Mutating a minibinder against an archaeal hydrolase

The target is L-2-amino-thiazoline-4-carboxylic acid hydrolase from Candidatus Lokiarchaeota archaeon Loki_b32. The site is a mostly helical surface, with a hydrophobic patch bordered by charged side chains and a loop at one end.

Target sequence: MPDIDEKSKETFEISYEDYFRTRFNGITEMIRALTPIMDEMNALEKIKELYKKKSRALILRLLKDKKPIDNFEEFKEIYKEQMSTDFMQHCLEFTIAEDSPKKLIIRFTKCLWAKTFLKINEPGLGYPMCCYPDYAMAKTFHPKLKLMRSKTLMQGNEYCESTYIWDE

Starting binder, 76 residues: MTKKELKKIFEAAIARIVKKNGLSEEVRKELIKELKRLLSEMPSDELTDDEIVEIAYRMSEFNGELAVALAAEKRR

The predicted pose of the binder on its target:
Amino acid sequence: MPDIDEKSKETFEISYEDYFRTRFNGITEMIRALTPIMDEMNALEKIKELYKKKSRALILRLLKDKKPIDNFEEFKEIYKEQMSTDFMQHCLEFTIAEDSPKKLIIRFTKCLWAKTFLKINEPGLGYPMCCYPDYAMAKTFHPKLKLMRSKTLMQGNEYCESTYIWDE
Amino acid sequence: MTKKELKKIFEAAIARIVKKNGLSEEVRKELIKELKRLLSEMPSDELTDDEIVEIAYRMSEFNGELAVALAAEKRR
């Protein structure tokens, strides 16, 4: 057991679950506050567009100092690099179901975004905020990159399955 | 909708966030201070729907940042 002199120099972080819960309790309360200002469908549409815009900006920043992606293998390399980060490893549990020249299939069995929105009873906000923007992210990487999904954890399925295709 | 009207609505939302997340009165005051700062950045007293949604988004991000800072202080 480390002594008190060593432990006193450690820094603390909020747990991943507490960070997600705190953030998403906050945004869902702010979204629900929009109801007396504008109708719920208009608020939801504005939120979708905001998160789509923010997600595109995130990808553009990721690519800012990199050579433009010119083929599927370059995308797959960046994707695997991003999925291997410490943050993503704490948030997602997945396997690579297929990795071929034209197709990358990822199956997610755990997702902290889905877990959080389900726990706070807001999966209907979770999908437009967190899952839907991934289609725009794919197109931001490259116009030939296409994301397809048939199932998500956010929608109550046993897993998410993301299929990336390079559309020649 | 005016800045004054939105401030009242979002202060009520902040109170609910503080209760729901078990946050202190000090945190509530910091969230209200940030709301006022964001409103002061808007060029007109009459806010567009896009501006209102952007403020809601930025408030939720600030709340997340504050939670990390408070956890770090608590454990020190």

The binder lays helices 1 and 3 over the target's Met30, Ala33, Leu34 and Ile37, and forms salt bridges with the target's Arg23, Glu29, Lys46 and Lys54. All structures and outcomes here are computed predictions, plausible but untested by experiment. Each round mutates the running best, initially the starting binder.

Round 1 changes Ala72 to Lys in helix 3, where the alanine just grazes the target's Phe12. The predicted effect is negative. The lysine rests against the target's Glu13, while binder Asn21 loses its hold on target Thr22. That distant loss may matter, but the local contacts do not explain the result.

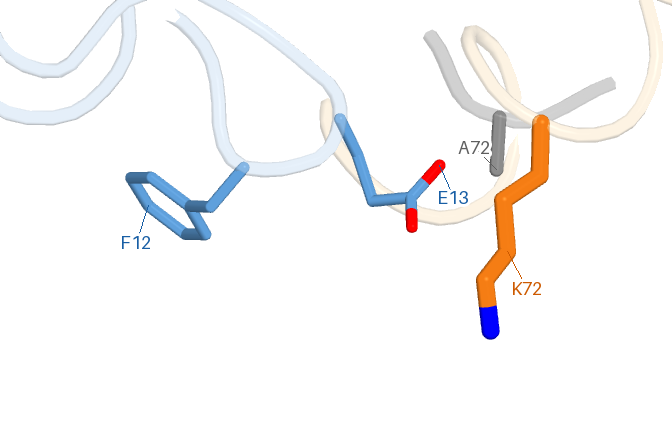
Ala72 to Lys near target Phe12 and Glu13, with the old side chain gray, the new one orange and target residues blue. Here and below, any dashes link polar atoms that lie close in one sampled model; the text counts only contacts that most of the models share.

Round 2 tries Lys20 to Glu in helix 1. The lysine lies against the target's Asn25 and forms a salt bridge with its Glu29. This mutation is predicted to weaken binding greatly. Two negative charges now sit close together and probably repel, and neighboring binder Asn21 loses its hydrogen bonds to the target.

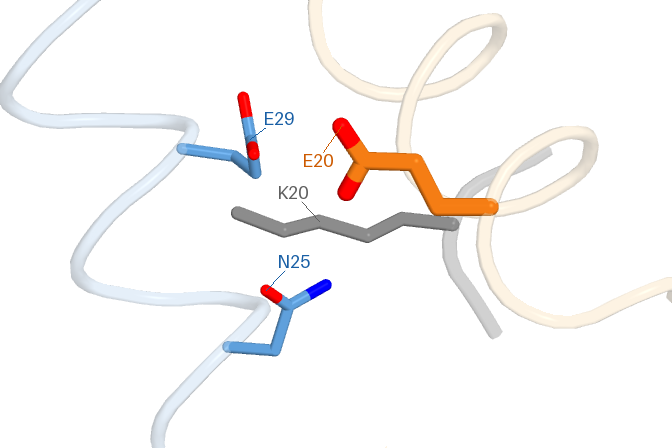
Lys20 to Glu, with target Asn25 and Glu29.

Round 3 combines Lys20 to Arg with Asp50 to Glu and Ala67 to Val in helix 3. Lys20 pairs with target Glu29, Asp50 pairs with target Lys46, and Ala67 touches target Thr22. The design ranks worse. Both salt bridges survive and the valine also reaches target Ile14, but binder Arg75 loses its hydrogen bond to the backbone of target Glu13. Extra bulk may be responsible, though no single mutation can be blamed.

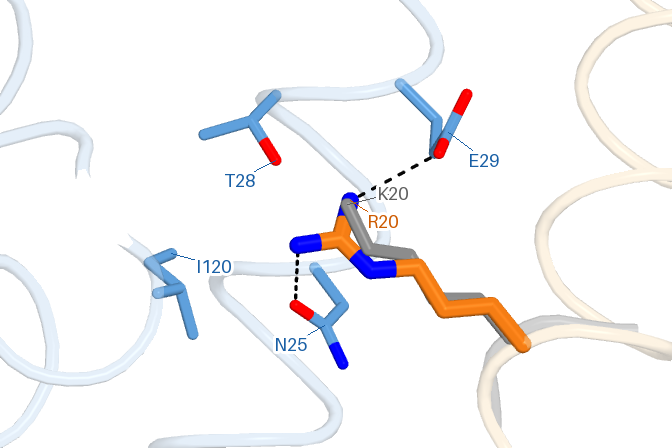
Lys20 to Arg, with target Asn25, Thr28, Glu29 and Ile120.

In round 4, Leu6 to Ala shortens a side chain that only brushes the target's Ile37. It comes out behind in the prediction. The alanine makes no lasting target contact, and binder Phe10 slips off target Ala33, so the leucine may help position its neighbors.

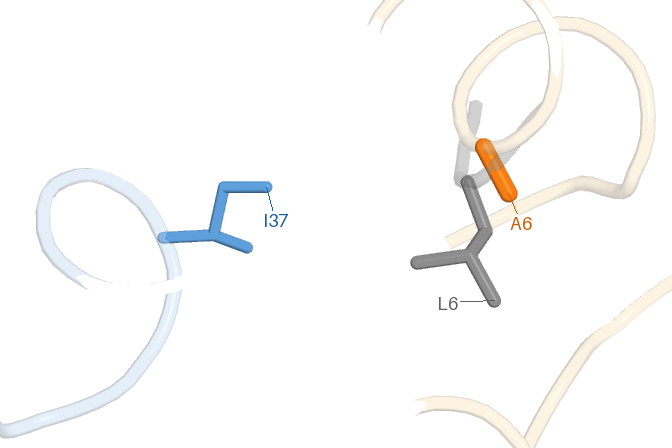
Leu6 to Ala, with target Ile37.

Round 5 makes Phe10 to Met in helix 1, plus Ile52 to Ala and Glu54 to Thr in helix 3. Phe10 covers target Met30, Ala33 and Leu34, Ile52 meets target Ile37, and Glu54 pairs with target Lys54. The predicted effect is strongly negative. The methionine holds only target Met30, the alanine hardly reaches the target, and the salt bridge is gone. Thinner coverage of the hydrophobic patch is a likely cause, though the effects cannot be separated.

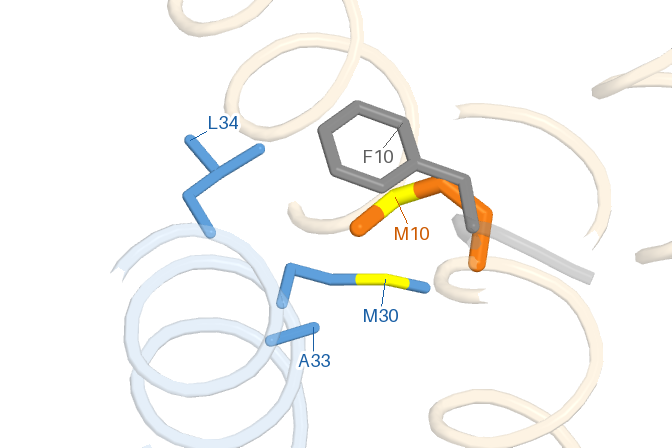
Phe10 to Met, with target Met30, Ala33 and Leu34.

Round 6 changes Ala67 to Leu, opposite the target's Thr22. The design ranks far worse. Leucine still touches that threonine, but binder Asn21 and Arg75 lose hydrogen bonds to the target backbone, and binder Ala56 leaves target Met30. A larger residue here probably wedges the surfaces apart, which would also fit the valine in round 3.

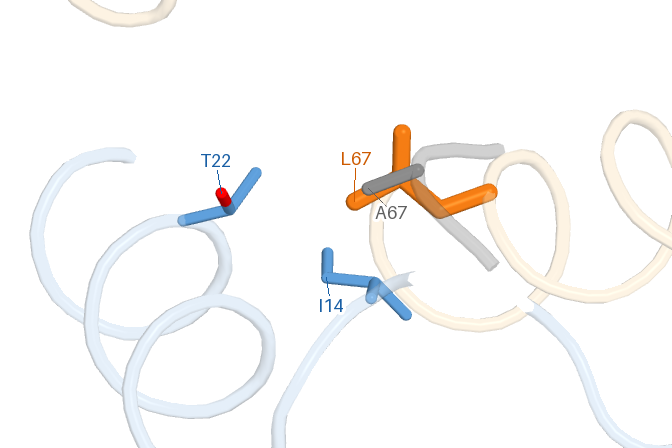
Ala67 to Leu, with target Ile14 and Thr22.

Round 7 brings Ile9 to Leu in helix 1, with Asp49 to Glu and Val68 to Ile in helix 3. Ile9 touches target Ala33 and Ile37, Asp49 meets target Met38, Asn42 and Lys46, and Val68 sits on target Ile14 and Tyr19. Together they are predicted to weaken binding. The glutamate keeps the same partners, the leucine loses target Ala33, and the isoleucine trades target Ile14 for Phe12. The reshaped hydrophobic side chains may fit less snugly.

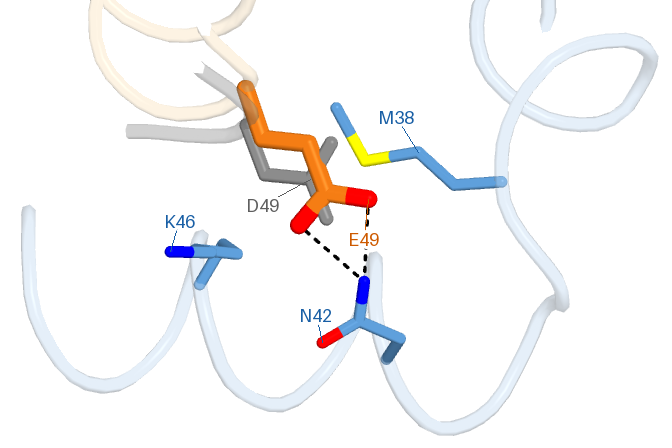
Asp49 to Glu, with target Met38, Asn42 and Lys46.

Round 8 tries Asn21 to Gly, Glu61 to Gln and Arg75 to Asn. From helix 1, Asn21 hydrogen bonds to target Asn25 and the backbone of target Thr22. In helix 3, Glu61 pairs with target Arg23, and Arg75 contacts target Phe12 and Glu13. This set comes out far behind in the prediction. Nearly all those contacts vanish. Losing the asparagine's hydrogen bonds is a plausible cost, and glycine also tends to loosen helices, but neither effect is isolated.

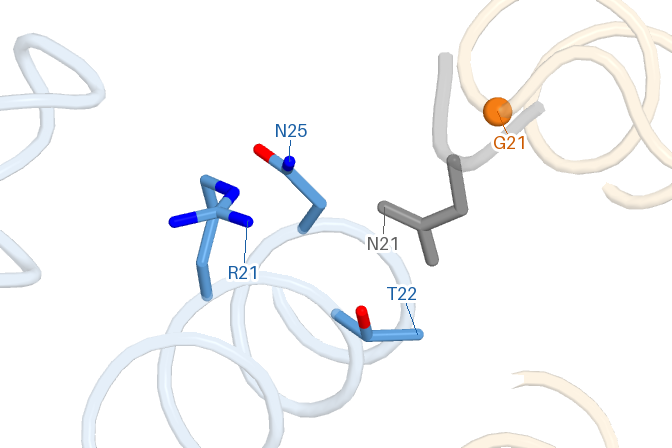
Asn21 to Gly, with target Arg21, Thr22 and Asn25.

Round 9 changes Leu23 to Tyr in the loop after helix 1, where the leucine has no stable contact with the target. The mutation is predicted to strengthen binding and becomes part of the running best. The tyrosine settles against target Thr22. This added surface apparently outweighs binder Val68 leaving target Ile14 and binder Arg75 losing its hydrogen bond.

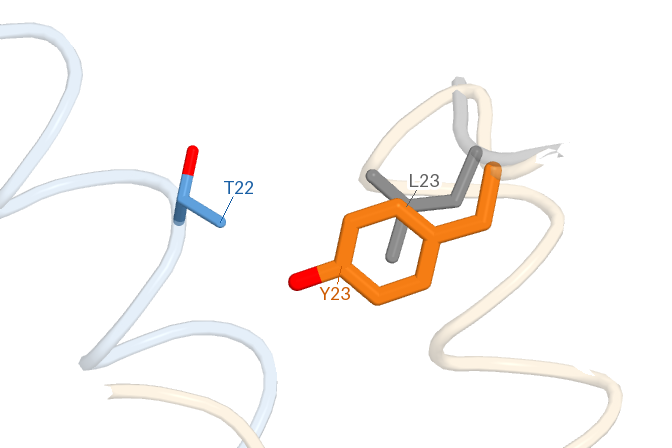
Leu23 to Tyr, with target Thr22.

In round 10, Glu65 to Lys reverses a helix 3 charge that has no regular partner on the target. The design ranks about the same and is not kept. The lysine finds no partner either, which probably explains the indifference.

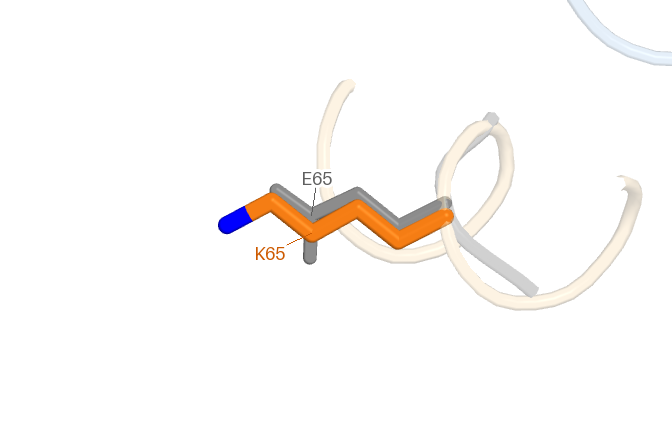
Glu65 to Lys, with no target residue near enough to draw.

Round 11 combines Phe10 to Tyr, Glu54 to Arg and Asn63 to Trp. Phe10 sits on the hydrophobic patch, Glu54 now only skims target Leu50, and Asn63, in helix 3, hydrogen bonds to the backbone of target Thr22. Binding is predicted to weaken sharply. The tyrosine loses target Ala33, the arginine leans on target Leu50, and the tryptophan touches target Thr22 without the hydrogen bond. A hydroxyl in greasy surroundings, or a big ring in place of a small amide, could each be costly.

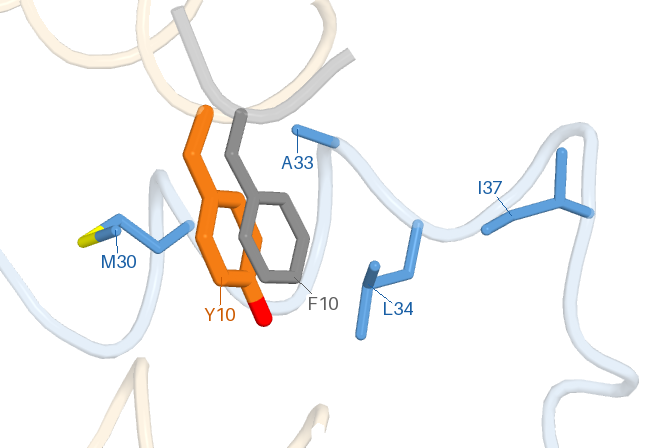
Phe10 to Tyr, with target Met30, Ala33, Leu34 and Ile37.

Round 12 makes Tyr57 to Lys, Asn63 to His and Gly64 to Ala, all in helix 3. Tyr57 lies against target Leu50, Tyr51 and Lys54, Asn63 bonds to target Thr22, and Gly64 grazes target Tyr19 and Arg23. The result ranks far worse. The lysine retains only target Leu50, the histidine shifts to target Gly26, and the alanine presses on target Arg23. Binder Asn21 also loses its hydrogen bonds. Both the missing ring and the disrupted polar contacts may contribute.

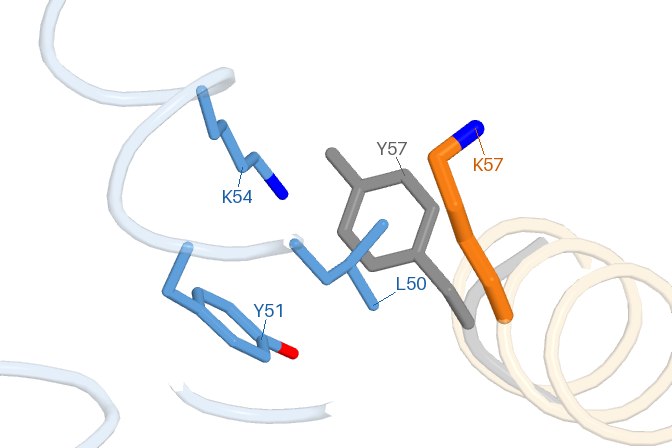
Tyr57 to Lys, with target Leu50, Tyr51 and Lys54.

Round 13 repeats Ala72 to Lys, now in the binder carrying Tyr23, where the alanine rests on target Phe12. The prediction is essentially unchanged, and the running best stands. The lysine again meets target Glu13, but this time binder Asn21 holds on. The cost in round 1 therefore seems to depend on the surrounding design.

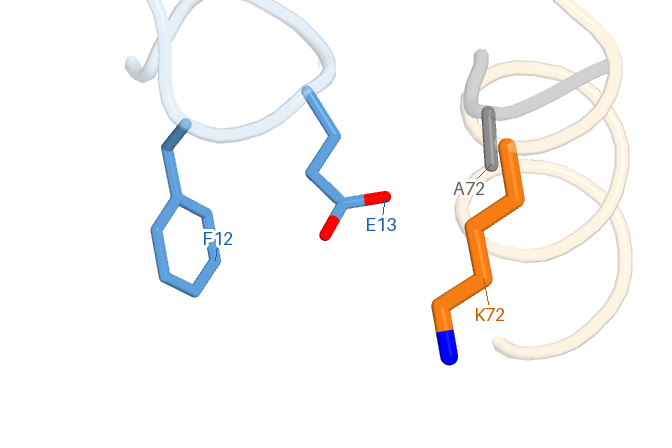
Ala72 to Lys, with target Phe12 and Glu13.

Round 14 changes Ala71 to Leu, at a helix 3 position touching the target's Ile14. It comes out level in the prediction and is not carried forward. The leucine adds target Asp18, and binder Arg75 regains its hydrogen bond to target Glu13. There seems to be room here, but leucine may gain little from a charged neighbor.

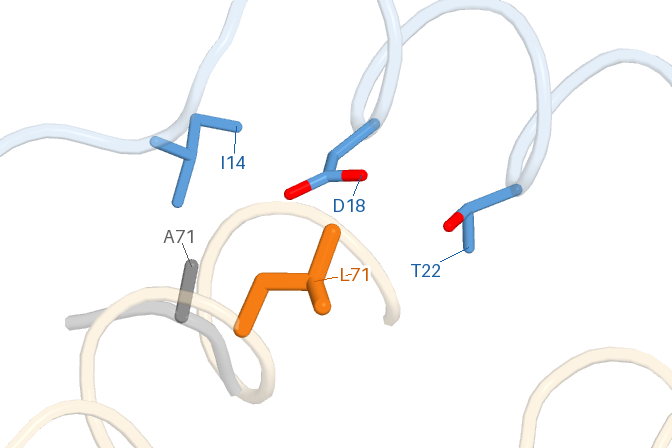
Ala71 to Leu, with target Ile14, Asp18 and Thr22.

Round 15 brings Asp49 to Glu, Tyr57 to Phe and Arg75 to Gly. In the running best, Asp49 touches target Met38 and Lys46, Tyr57 lies on target Leu50, Tyr51 and Lys54, and Arg75 meets target Phe12. The predicted effect is positive, and all three enter the running best. The glutamate hydrogen bonds to target Asn42, the phenylalanine keeps the ring's partners, and the glycine lets go of the target. Binder Val53 also gains target Ile47, and binder Glu61 pairs with target Lys54. Helix 3 may sit better, but no one mutation earns the credit, and Asp49 to Glu was also in round 7's losing set.

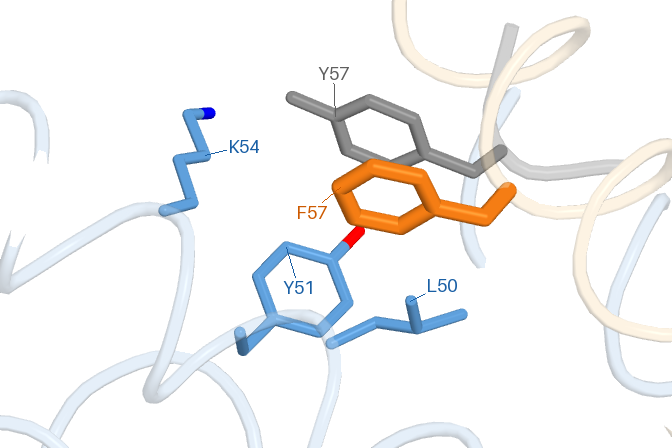
Tyr57 to Phe, with target Leu50, Tyr51 and Lys54.

Round 16 tries Val53 to Glu in helix 3, where the valine nestles among target Met38, Lys46 and Ile47. The design falls far behind in the prediction. The glutamate forms a salt bridge with target Lys46, but the valine's packing is lost, and binder Ile52 and Tyr23 lose theirs too. The ion pair probably cannot repay the cost of putting a charge in a hydrophobic spot.

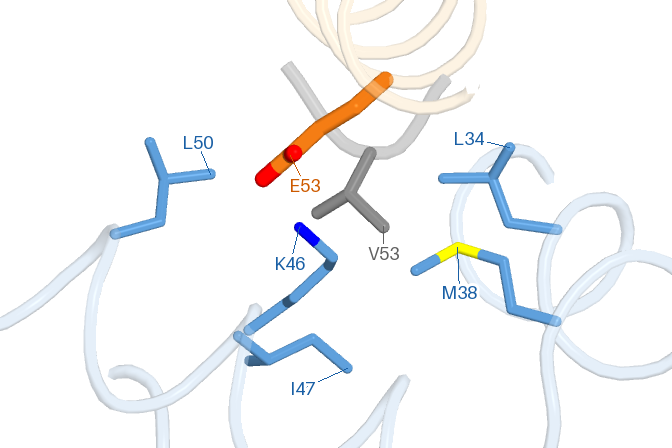
Val53 to Glu, with target Leu34, Met38, Lys46, Ile47 and Leu50.

The best design overall comes from round 15 and carries Leu23 to Tyr, Asp49 to Glu, Tyr57 to Phe and Arg75 to Gly. It ranks far better than the start, and its interface is predicted with confidence.

Final sequence: MTKKELKKIFEAAIARIVKKNGYSEEVRKELIKELKRLLSEMPSDELTEDEIVEIAFRMSEFNGELAVALAAEKGR

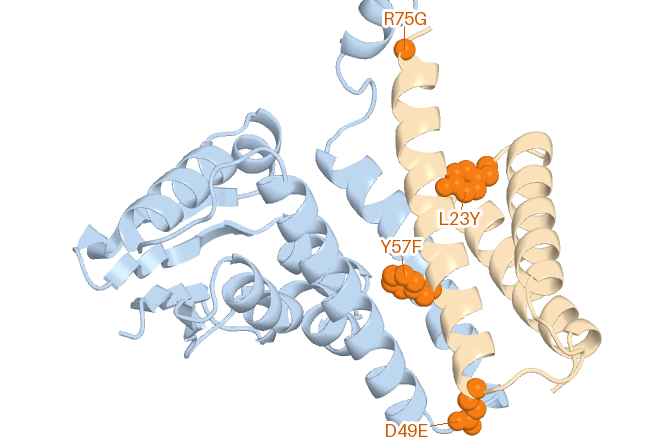
The final complex, with the target pale blue, the binder pale orange and side chains that differ from the start as orange spheres.

Against this target, the predictions favor a hydrophobic center, with binder Phe10, Ile17, Ile52 and Val53 covering the surface from target Met30 to Ile47, apparently supported by binder Leu6. They favor an aromatic ring at binder position 57, beside target Leu50 and Tyr51, and a tyrosine at position 23 reaching target Thr22. Among polar contacts, they favor a positive charge at binder position 20 facing target Glu29, and asparagines at 21 and 63 bonding to the backbone of target Thr22. The evidence for positions 10, 21, 52, 57 and 63 comes from combined mutations, and for 17 from contacts alone.

The changes predicted to be worth avoiding are a negative charge at binder position 20 or 53, added bulk at 67, and trimming the side chains on or beside the hydrophobic patch. Positions 65 and 71 look more forgiving, and Arg75 appears dispensable.